How does an antibody grip a surface that is both strongly acidic and partly greasy? On this target, a DUF1257 domain-containing protein from Chitinophaga, a carboxylate-rich loop runs into an acidic helix, with aromatic side chains on either flank. Covering those charges costs them their water, so a binder must offer polar partners while also fitting the hydrophobic patches.

Target sequence: MSVRFDIRPLITLGETQWNESVQKKEAFSIQTNMKSEGLIRNTLTKLYKAKINGKGNVFETVIYGCQLVFQMNGSGFYEVQYFYDVESGDVRALVDDIQAEYKGMVQDYVYNTIKAKAEEKGLVLEQEAVQKNQSIVLTFNLNG

Starting antibody Fv: VH: EVQLVESGGGLVQPGGSLRLSCAASGFDEHPRASHWVRQAPGKGLEWVAAIFTIFGRSYYADSVKGRFTISADTSKNTAYLQMNSLRAEDTAVYYCSRKDFEENSPVWGQGTLVTVSS VL: DIQMTQSPSSLSASVGDRVTITCRASQDIFDFLAWYQQKPGKAPKLLIYSTDDLASGVPSRFSGSRSGTDFTLTISSLQPEDFATYYCQQTLEFPYTFGQGTKVEIK

Folding the sequences together gives this model.
């Protein structure tokens, strides 16, 4: 299956003109489970100090010379698109790293949200444990 | 100017071990992917391994999987290839490579020779 | 693993000749194919990436093309500095396999 894109360069502020008579190489798209633009931006900044152009449903960056375009799909997840001017295996590895860090950030966000809400309700953290599968178990005391 | 310098090659007996280094200079201190490619004397090129430094995620050719371990020390801007259980067919010049992002051209080291012989 | 079958293994040519080297992938690799040039005692040099895009500083006499899983490197007018060994490499997935190489020799 082939996918064609007209994707603006990351650092270009001028218009990219699309001409129907100009054939572009097919691009590839990697599906992800990432939904939060904010957490994706935090991930890219933390891992790569990335400069990100655009916002909302479409934004882009360049990492290790790979132009990556994050685009919201119809199911509410971002997909990552890239051009043939990079090695496909390298892009897959980068996206794997991005998704792994993103999942950690989701866990941290939920962890901090739960602790903040428990504090608001007067609950006292009794125990915190990290499981072998890297999940976090929090136990609260209701009489605190 | 960016440069890659391999070192650590030499003569080793079958079953032995050797650690290769790939020192980068002139690159930014940012995490970078590194690749190893080898070439047996008089033979073609063979991709060996790659590392992506943020999580230490690594990838290997089947011919070396389980015997070679690629690693990196980002504070020294250096990648390593630990080669264990060496065999005669591992005899080759080993090159390291990183992509030059501005020119979309990889930067290669000069190569280091590994000879596995009794 | 994706096999890359390169032909011919060697060829002899004169300065000014048109030279064609082919590489066949064992499966569809789309346009994820690179061509490298290597001279004796030197590291490989990227000539073409993504099937037909010239790397920076590569002369326009080098070109690449594709028909299905068959890829072609063409040197339109061979120059003295082009006597070297040429390799194709697929970059769709690890391991990034190379073809066996083609040695271009002076006739």
């Amino acid at each position: 299956m082939s996918v064609r894109f007209d994707i603006r360069p990351l650092i270009t502020l001028g218009e990219t003109q699309w001409n129907e008579s100009v054939q572009k190489k097919e691009a590839f798209s990697i599906q992800t489970n990432m939904k939060s633009e904010g957490l994706i931006r935090n991930t890219l900044t933390k891992l790569y100090k990335a400069k990100i152009n655009g916002k909302g449903n479409v934004f882009e960056t360049v990492i290790y010379g790979c132009q990556l375009v994050f685009q919201m799909n119809g199911s509410g997840f971002y997909e990552v698109q890239y051009f043939y001017d990079v090695e496909s295996g390298d892009v897959r590895a980068l996206v794997d790293d991005i998704q792994a860090e993103y999942k950690g950030m989701v866990q941290d966000y939920v962890y901090n949200t739960i602790k903040a809400k428990a504090e608001e309700k007067g609950l006292v953290l009794e125990q915190e444990a990290v499981q072998k599968n890297q999940s976090i178990v929090l136990t609260f005391n209701l009489n605190g | 100017e960016v440069q890659l310098v391999e070192s650590g090659g030499g003569l080793v007996q079958p079953g032995g071990s050797l650690r290769l280094s790939c020192a980068a200079s002139g690159f930014d201190e940012h995490p970078r992917a590194s690749h190893w490619v080898r070439q047996a004397p008089g033979k073609g090129l063979e991709w060996v391994a790659a590392i992506f430094t943020i999580f230490g995620r690594s990838y290997y050719a089947d011919s070396v999987k389980g015997r070679f371990t690629i690693s990196a020390d980002t504070s020294k801007n250096t990648a390593y290839l630990q080669m264990n259980s060496l065999r005669a067919e591992d005899t080759a010049v080993y090159y390291c490579s990183r992509k030059d992002f501005e020119e979309n051209s990889p930067v290669w080291g000069q190569g280091t020779l590994v000879t596995v012989s009794s | 693993d994706i096999q890359m079958t390169q032909s011919p293994s060697s060829l002899s040519a004169s300065v000014g000749d048109r030279v064609t080297i082919t590489c066949r992938a064992s499966q569809d690799i789309f346009d994820f194919l690179a061509w490298y040039q290597q001279k004796p005692g030197k590291a490989p040099k990227l000539l073409i990436y993504s099937t037909d895009d010239l790397a920076s500083g590569v002369p326009s006499r080098f070109s690449g093309s594709r028909s299905g899983t068959d890829f072609t490197l063409t040197i339109s007018s061979l120059q003295p500095e082009d006597f070297a060994t040429y390799y194709c490499q697929q970059t769709l997935e690890f391991p990034y396999t190379f073809g066996q190489g083609t040695k271009v020799e002076i006739k």

Residues are numbered sequentially along each chain, not by an antibody convention. All structures and all gains or losses in binding are computed, and none has been checked by experiment. Each mutant is compared with the parent sequence, meaning the best design up to that point.

## Mutant 1: light-chain 91

Light-chain Thr91, in CDR-L3, rests against target Glu87 and forms a backbone-to-backbone hydrogen bond with target Ser88. The edit p.Thr91Leu gives a poorer predicted binder, with no reliable placement on the target. Leucine keeps the same backbone groups, so the likely trouble is a larger, nonpolar side chain crowding a carboxylate. The edit is dropped.

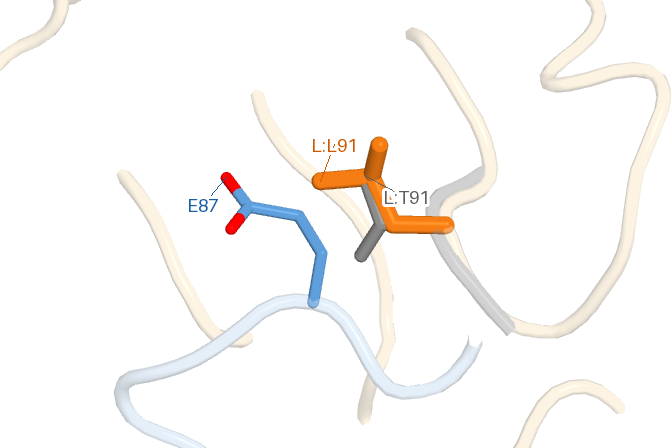
Light-chain p.Thr91Leu overlaid on the parent pose near target Glu87, with the old side chain gray, the new one orange and target residues blue. These views use one predicted model apiece and draw its polar contacts as dashes; the text counts only contacts that most of the models share.

## Mutant 2: heavy-chain 54

The edit p.Ile54Leu changes a heavy-chain CDR-H2 residue that packs against target Tyr48. Predicted binding is essentially unchanged. Leucine touches both Tyr48 and its helical neighbor Leu47, suggesting that this hydrophobic patch accepts either isomer. The parent sequence keeps isoleucine.

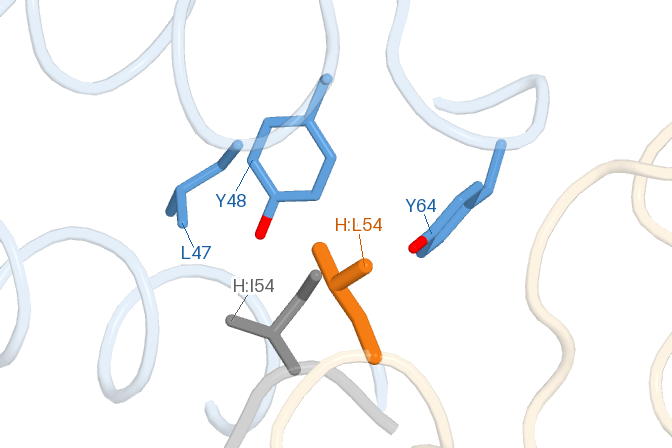
Heavy-chain p.Ile54Leu with target Leu47, Tyr48 and Tyr64.

## Mutant 3: heavy-chain 53

Next door, heavy-chain Thr53 only grazes target Tyr64. The edit p.Thr53Ile is disfavored by the calculation, and the binding geometry becomes uncertain. So faint a contact explains little; threonine's small size or hydroxyl may help shape CDR-H2. Threonine stays.

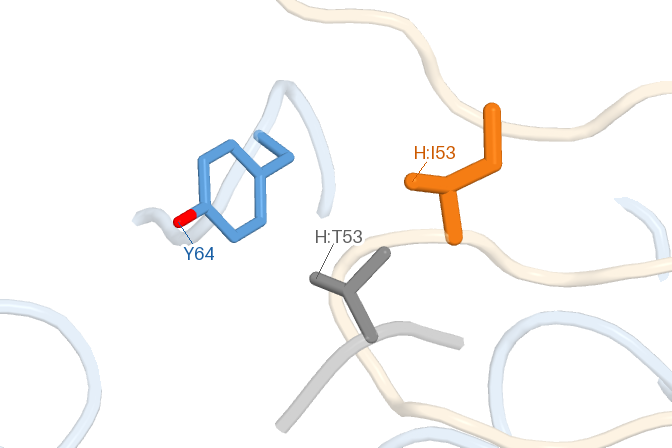
Heavy-chain p.Thr53Ile beside target Tyr64.

## Mutant 4: heavy-chain 99 and light-chain 49

Heavy-chain p.Lys99Asn replaces a CDR-H3 lysine that forms a salt bridge with target Glu87, while light-chain p.Tyr49Phe alters a framework tyrosine lying against target Asp85. Together they are predicted to diminish binding, and neither is kept. The model finds no dependable pose. Losing a positive charge beside the acidic loop is a plausible cause, but the tyrosine hydroxyl disappears too, and the effects cannot be separated.

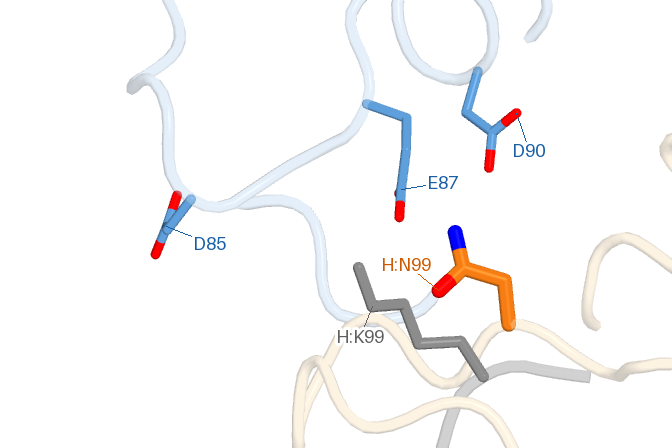
Heavy-chain p.Lys99Asn overlaid on the parent pose, with target Asp85, Glu87 and Asp90.

## Mutant 5: light-chain 94

In CDR-L3, light-chain Phe94 lies against target Gly89. The edit p.Phe94Gln is predicted to destabilize the complex, leaving its arrangement in doubt. Glycine exposes the helix backbone, which a flat ring probably covers better than a flexible amide can. The parent sequence stands.

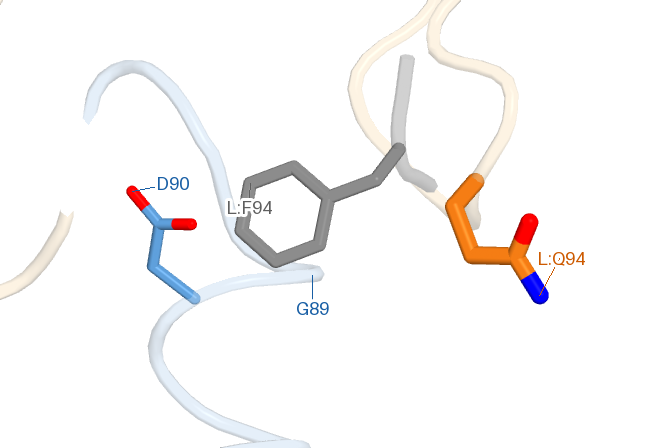
Light-chain p.Phe94Gln with target Gly89 and Asp90.

## Mutant 6: light-chain 49 and 52

This mutant combines light-chain p.Tyr49Asp, at the tyrosine touching target Asp85, with light-chain p.Asp52Thr, at a CDR-L2 aspartate paired with target Lys25. The calculation disfavors the combination and yields no trustworthy pose. A new carboxylate could repel Asp85, and threonine cannot form the salt bridge. Either or both may be responsible, and neither goes forward.

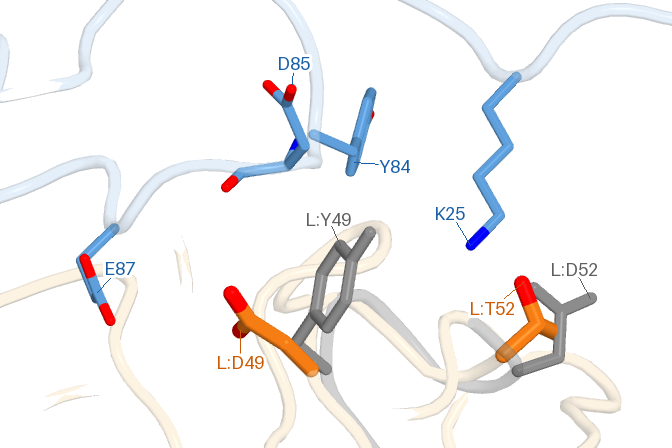
Light-chain p.Tyr49Asp and p.Asp52Thr overlaid on the parent pose, with target Lys25, Tyr84, Asp85 and Glu87.

## Mutant 7: heavy-chain 53

The edit p.Thr53Leu returns to the heavy-chain threonine that brushes target Tyr64. The result is a poorer predicted binder without a well-defined docking position, so threonine remains. Isoleucine keeps threonine's beta branch and leucine does not, yet both lose ground. That points toward their shared bulk or missing hydroxyl.

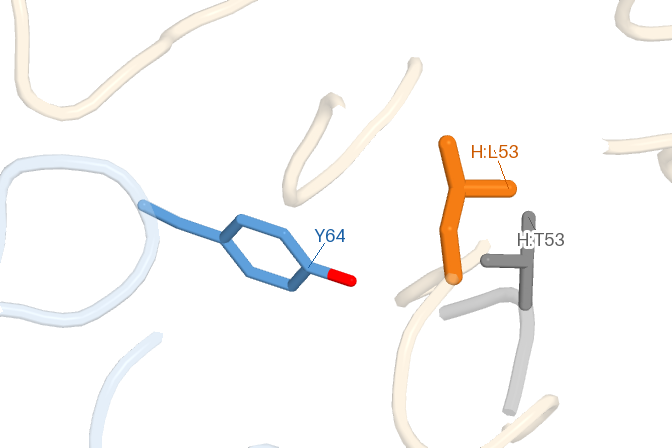
Heavy-chain p.Thr53Leu overlaid on the parent pose near target Tyr64.

## Mutant 8: light-chain 32

Light-chain Phe32, in CDR-L1, nestles against target Phe28, Tyr82, Tyr84 and Ser88. The edit p.Phe32Pro is predicted to diminish binding and is discarded. No convincing complex emerges. Proline removes the ring from an aromatic cluster, probably leaving a gap, and may also bend the loop.

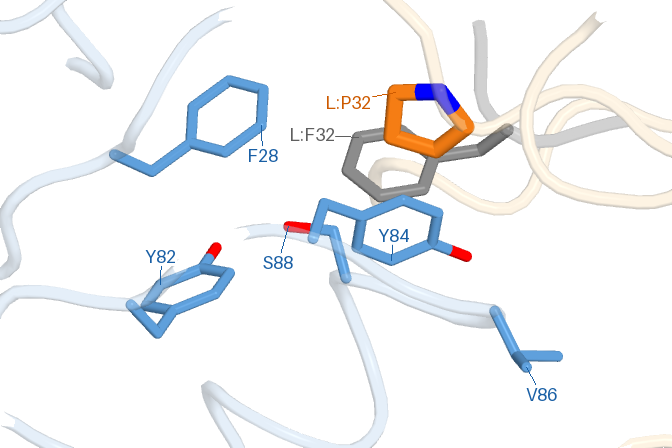
Light-chain p.Phe32Pro among target Phe28, Tyr82, Tyr84, Val86 and Ser88.

## Mutant 9: light-chain 32

With p.Phe32Leu, the same light-chain ring, packed against target Phe28, Tyr82, Tyr84 and Ser88, gives way to a branched hydrocarbon. This too is disfavored by the calculation, and the pose is again unsettled. Leucine is hydrophobic and lacks proline's backbone restraint, so the common explanation seems to be loss of the broad aromatic face. Phenylalanine is retained.

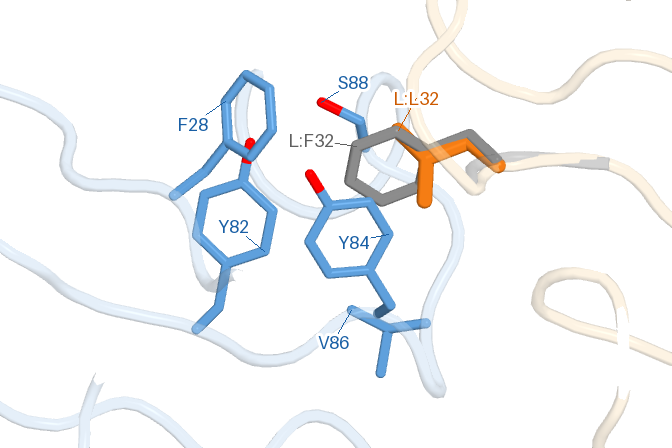
Light-chain p.Phe32Leu overlaid on the parent pose, with target Phe28, Tyr82, Tyr84, Val86 and Ser88.

## Mutant 10: heavy-chain 101 and light-chain 94

Heavy-chain p.Phe101Pro replaces a CDR-H3 ring that packs against target Tyr64 and Gly65, and light-chain p.Phe94Tyr adds a hydroxyl to the ring over target Gly89. This mutant is a better predicted binder and becomes the parent sequence.

Light-chain Tyr94 still covers Gly89 and now hydrogen-bonds to target Asp90. Heavy-chain Pro101 makes only glancing contact with Gly65, and heavy-chain Arg57 loses its packing against target Asp96. Unlike glutamine, tyrosine adds polarity while keeping the ring, and proline may stiffen CDR-H3. Neither edit is tested alone, so the credit belongs to the pair.

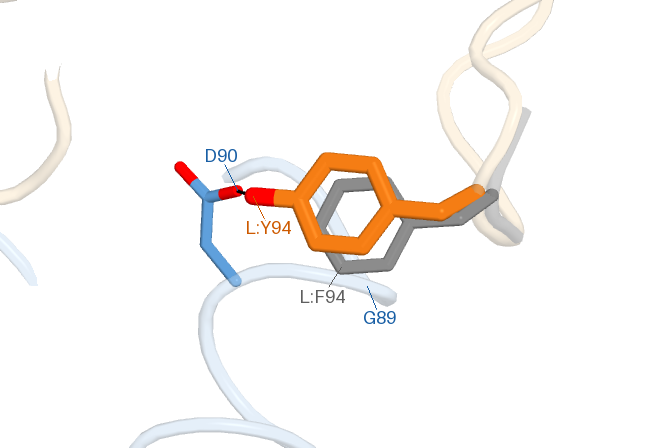
Light-chain p.Phe94Tyr with target Gly89 and Asp90.

## Mutant 11: light-chain 93

Light-chain Glu93, in CDR-L3, has only marginal contact with target Gly89. The edit p.Glu93Tyr is predicted to destabilize the complex severely, and no pose can be assigned with confidence. The old contact does not account for so large an effect. Perhaps the ring crowds the loop, or the lost charge complemented nearby target Arg92. Glutamate stays.

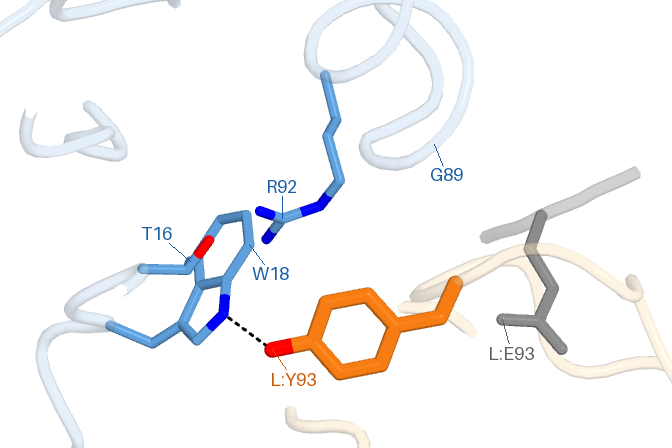
Light-chain p.Glu93Tyr with target Thr16, Trp18, Gly89 and Arg92.

## Mutant 12: heavy-chain 32

In CDR-H1, heavy-chain Arg32 hydrogen-bonds to the backbone of target Tyr64, packs against Tyr64 and Cys66, and forms a salt bridge with target Glu87. The edit p.Arg32Lys leaves predicted binding about where it was.

Lysine merely skims Tyr64, but heavy-chain Pro31 now packs on that tyrosine and heavy-chain His35 hydrogen-bonds to target Asp90. These contacts may offset the losses, a reminder to read the whole interface. The parent sequence keeps arginine.

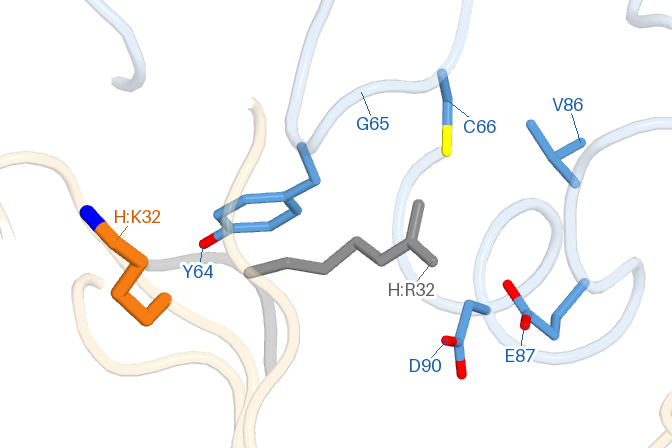
Heavy-chain p.Arg32Lys with target Tyr64, Gly65, Cys66, Glu87 and Asp90.

## Mutant 13: light-chain 92

Light-chain Leu92, in CDR-L3, uses its backbone to hydrogen-bond with target Ser88 and Gly89. The edit p.Leu92Asp makes a much poorer predicted binder, with no credible pose, and is set aside. Aspartate could in principle make the same backbone bonds. Its charge, however, may be costly to cover near an acidic surface, or it may distort the loop that presents them.

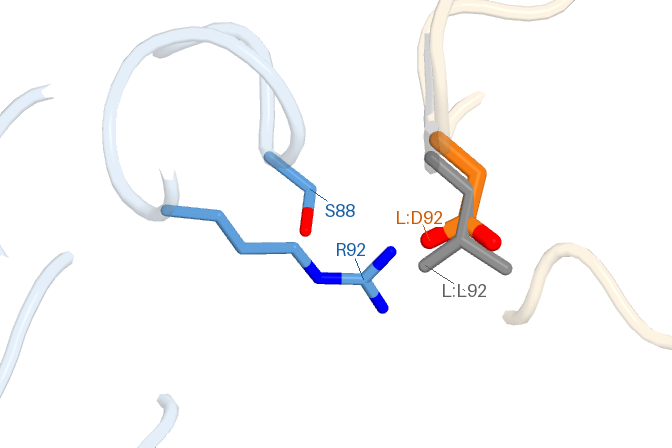
Light-chain p.Leu92Asp with target Ser88 and Arg92.

## Mutant 14: heavy-chain 104

Heavy-chain Asn104, in CDR-H3, hydrogen-bonds to the backbone of target Asp85. The edit p.Asn104Glu is predicted to boost binding greatly, and it enters the parent sequence.

The glutamate has no persistent contact with the target. Elsewhere, heavy-chain Pro101 gains packing on target Tyr64, and heavy-chain Arg57 on target Ala93. The loop may settle differently and seat the heavy chain better, but the contacts do not clearly explain a gain this large.

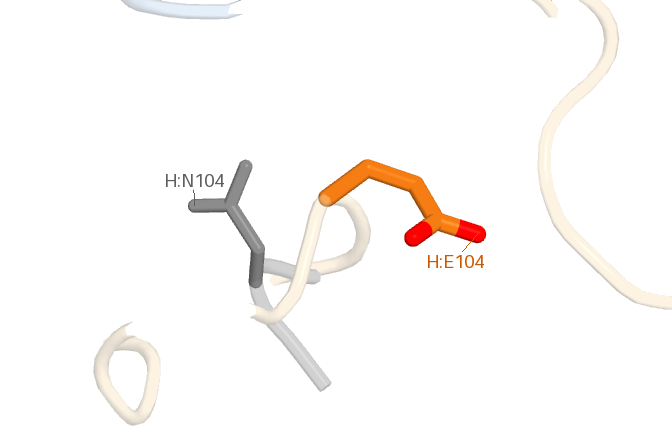
Heavy-chain p.Asn104Glu, with the previous binder overlaid on the new pose and no target residue near enough to draw.

## Mutant 15: light-chain 92

The edit p.Leu92Asp is now made in the updated parent sequence, where the light-chain leucine's backbone still bonds to target Ser88 and Gly89. Once more the calculation strongly disfavors it and cannot place the antibody reliably. Seeing the penalty in both backgrounds suggests a problem local to this position. Leucine remains.

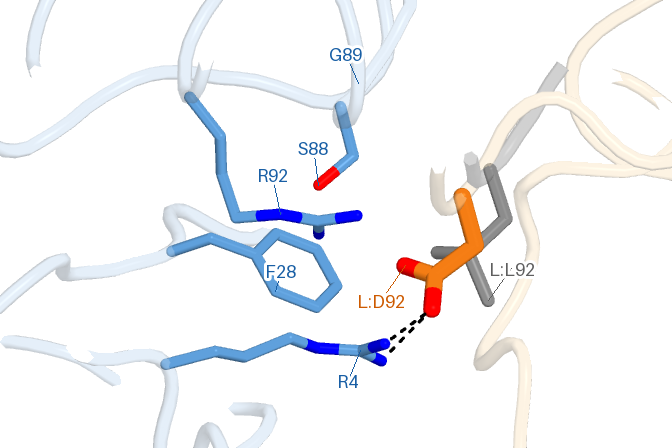
Light-chain p.Leu92Asp with target Arg4, Phe28, Ser88, Gly89 and Arg92.

## Mutant 16: heavy-chain 55

Heavy-chain Phe55, in CDR-H2, packs against target Leu47 and Asp97 in the parent sequence. The edit p.Phe55Arg is predicted to stabilize the complex and is carried forward.

Arginine preserves both contacts and adds a salt bridge to target Glu101. Heavy-chain Ile54 gains contact with Leu47, while light-chain Ser50 loses a backbone hydrogen bond to target Lys25. Arginine probably suits this boundary because its hydrocarbon stem can pack while its charged tip reaches the acidic helix.

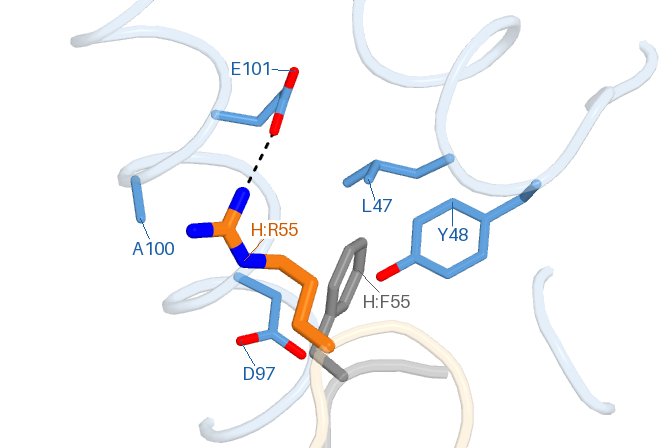
Heavy-chain p.Phe55Arg with target Leu47, Tyr48, Asp97, Ala100 and Glu101.

## The resulting design

The best design overall carries heavy-chain p.Phe55Arg, p.Phe101Pro and p.Asn104Glu, plus light-chain p.Phe94Tyr. It is a far better predicted binder than the starting antibody, and its interface is modelled with confidence.

Final sequence: VH: EVQLVESGGGLVQPGGSLRLSCAASGFDEHPRASHWVRQAPGKGLEWVAAIFTIRGRSYYADSVKGRFTISADTSKNTAYLQMNSLRAEDTAVYYCSRKDPEEESPVWGQGTLVTVSS VL: DIQMTQSPSSLSASVGDRVTITCRASQDIFDFLAWYQQKPGKAPKLLIYSTDDLASGVPSRFSGSRSGTDFTLTISSLQPEDFATYYCQQTLEYPYTFGQGTKVEIK

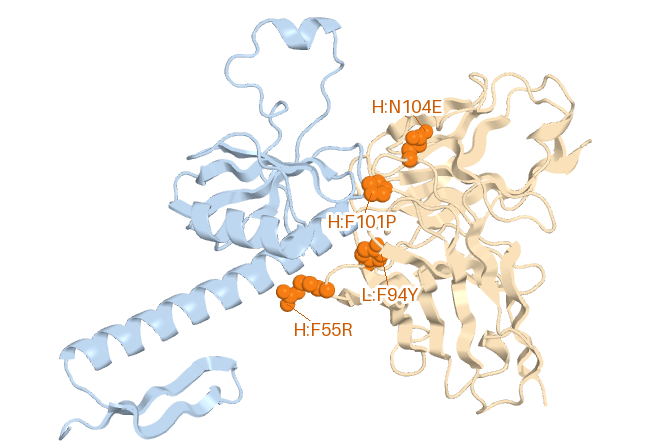
The final complex, with the target pale blue, the binder pale orange and side chains that differ from the start as orange spheres.

## What this target wants

The predictions favor a close fit between CDR-L3 and target Glu87 through Asp90. Light-chain Thr91 and Leu92 supply backbone hydrogen bonds, while light-chain Tyr94 and Tyr96 cover Gly89 and offer hydroxyls to Asp90. On the flanks, they favor an aromatic ring at light-chain 32 against target Phe28, Tyr82 and Tyr84, and either isoleucine or leucine at heavy-chain 54 against target Leu47 and Tyr48.

Charges are best matched locally. In the final model, heavy-chain Arg32 and Lys99 meet target Glu87, heavy-chain Arg57 meets Asp97, and heavy-chain Arg55 reaches Glu101, while light-chain Asp53 pairs with target Lys25. Glutamate is favored at heavy-chain 104, apparently for an indirect reason, and proline at heavy-chain 101 is supported only alongside light-chain Tyr94.

The calculations argue against larger hydrophobic residues at heavy-chain 53 and light-chain 91, against removing the rings at light-chain 32 and 94, and most strongly against aspartate at light-chain 92 or tyrosine at light-chain 93. The paired edits also counsel caution in removing salt bridges. Overall, the predictions favor preserving the aromatic packing and the CDR-L3 fit, then adding polar groups where a target carboxylate is within reach.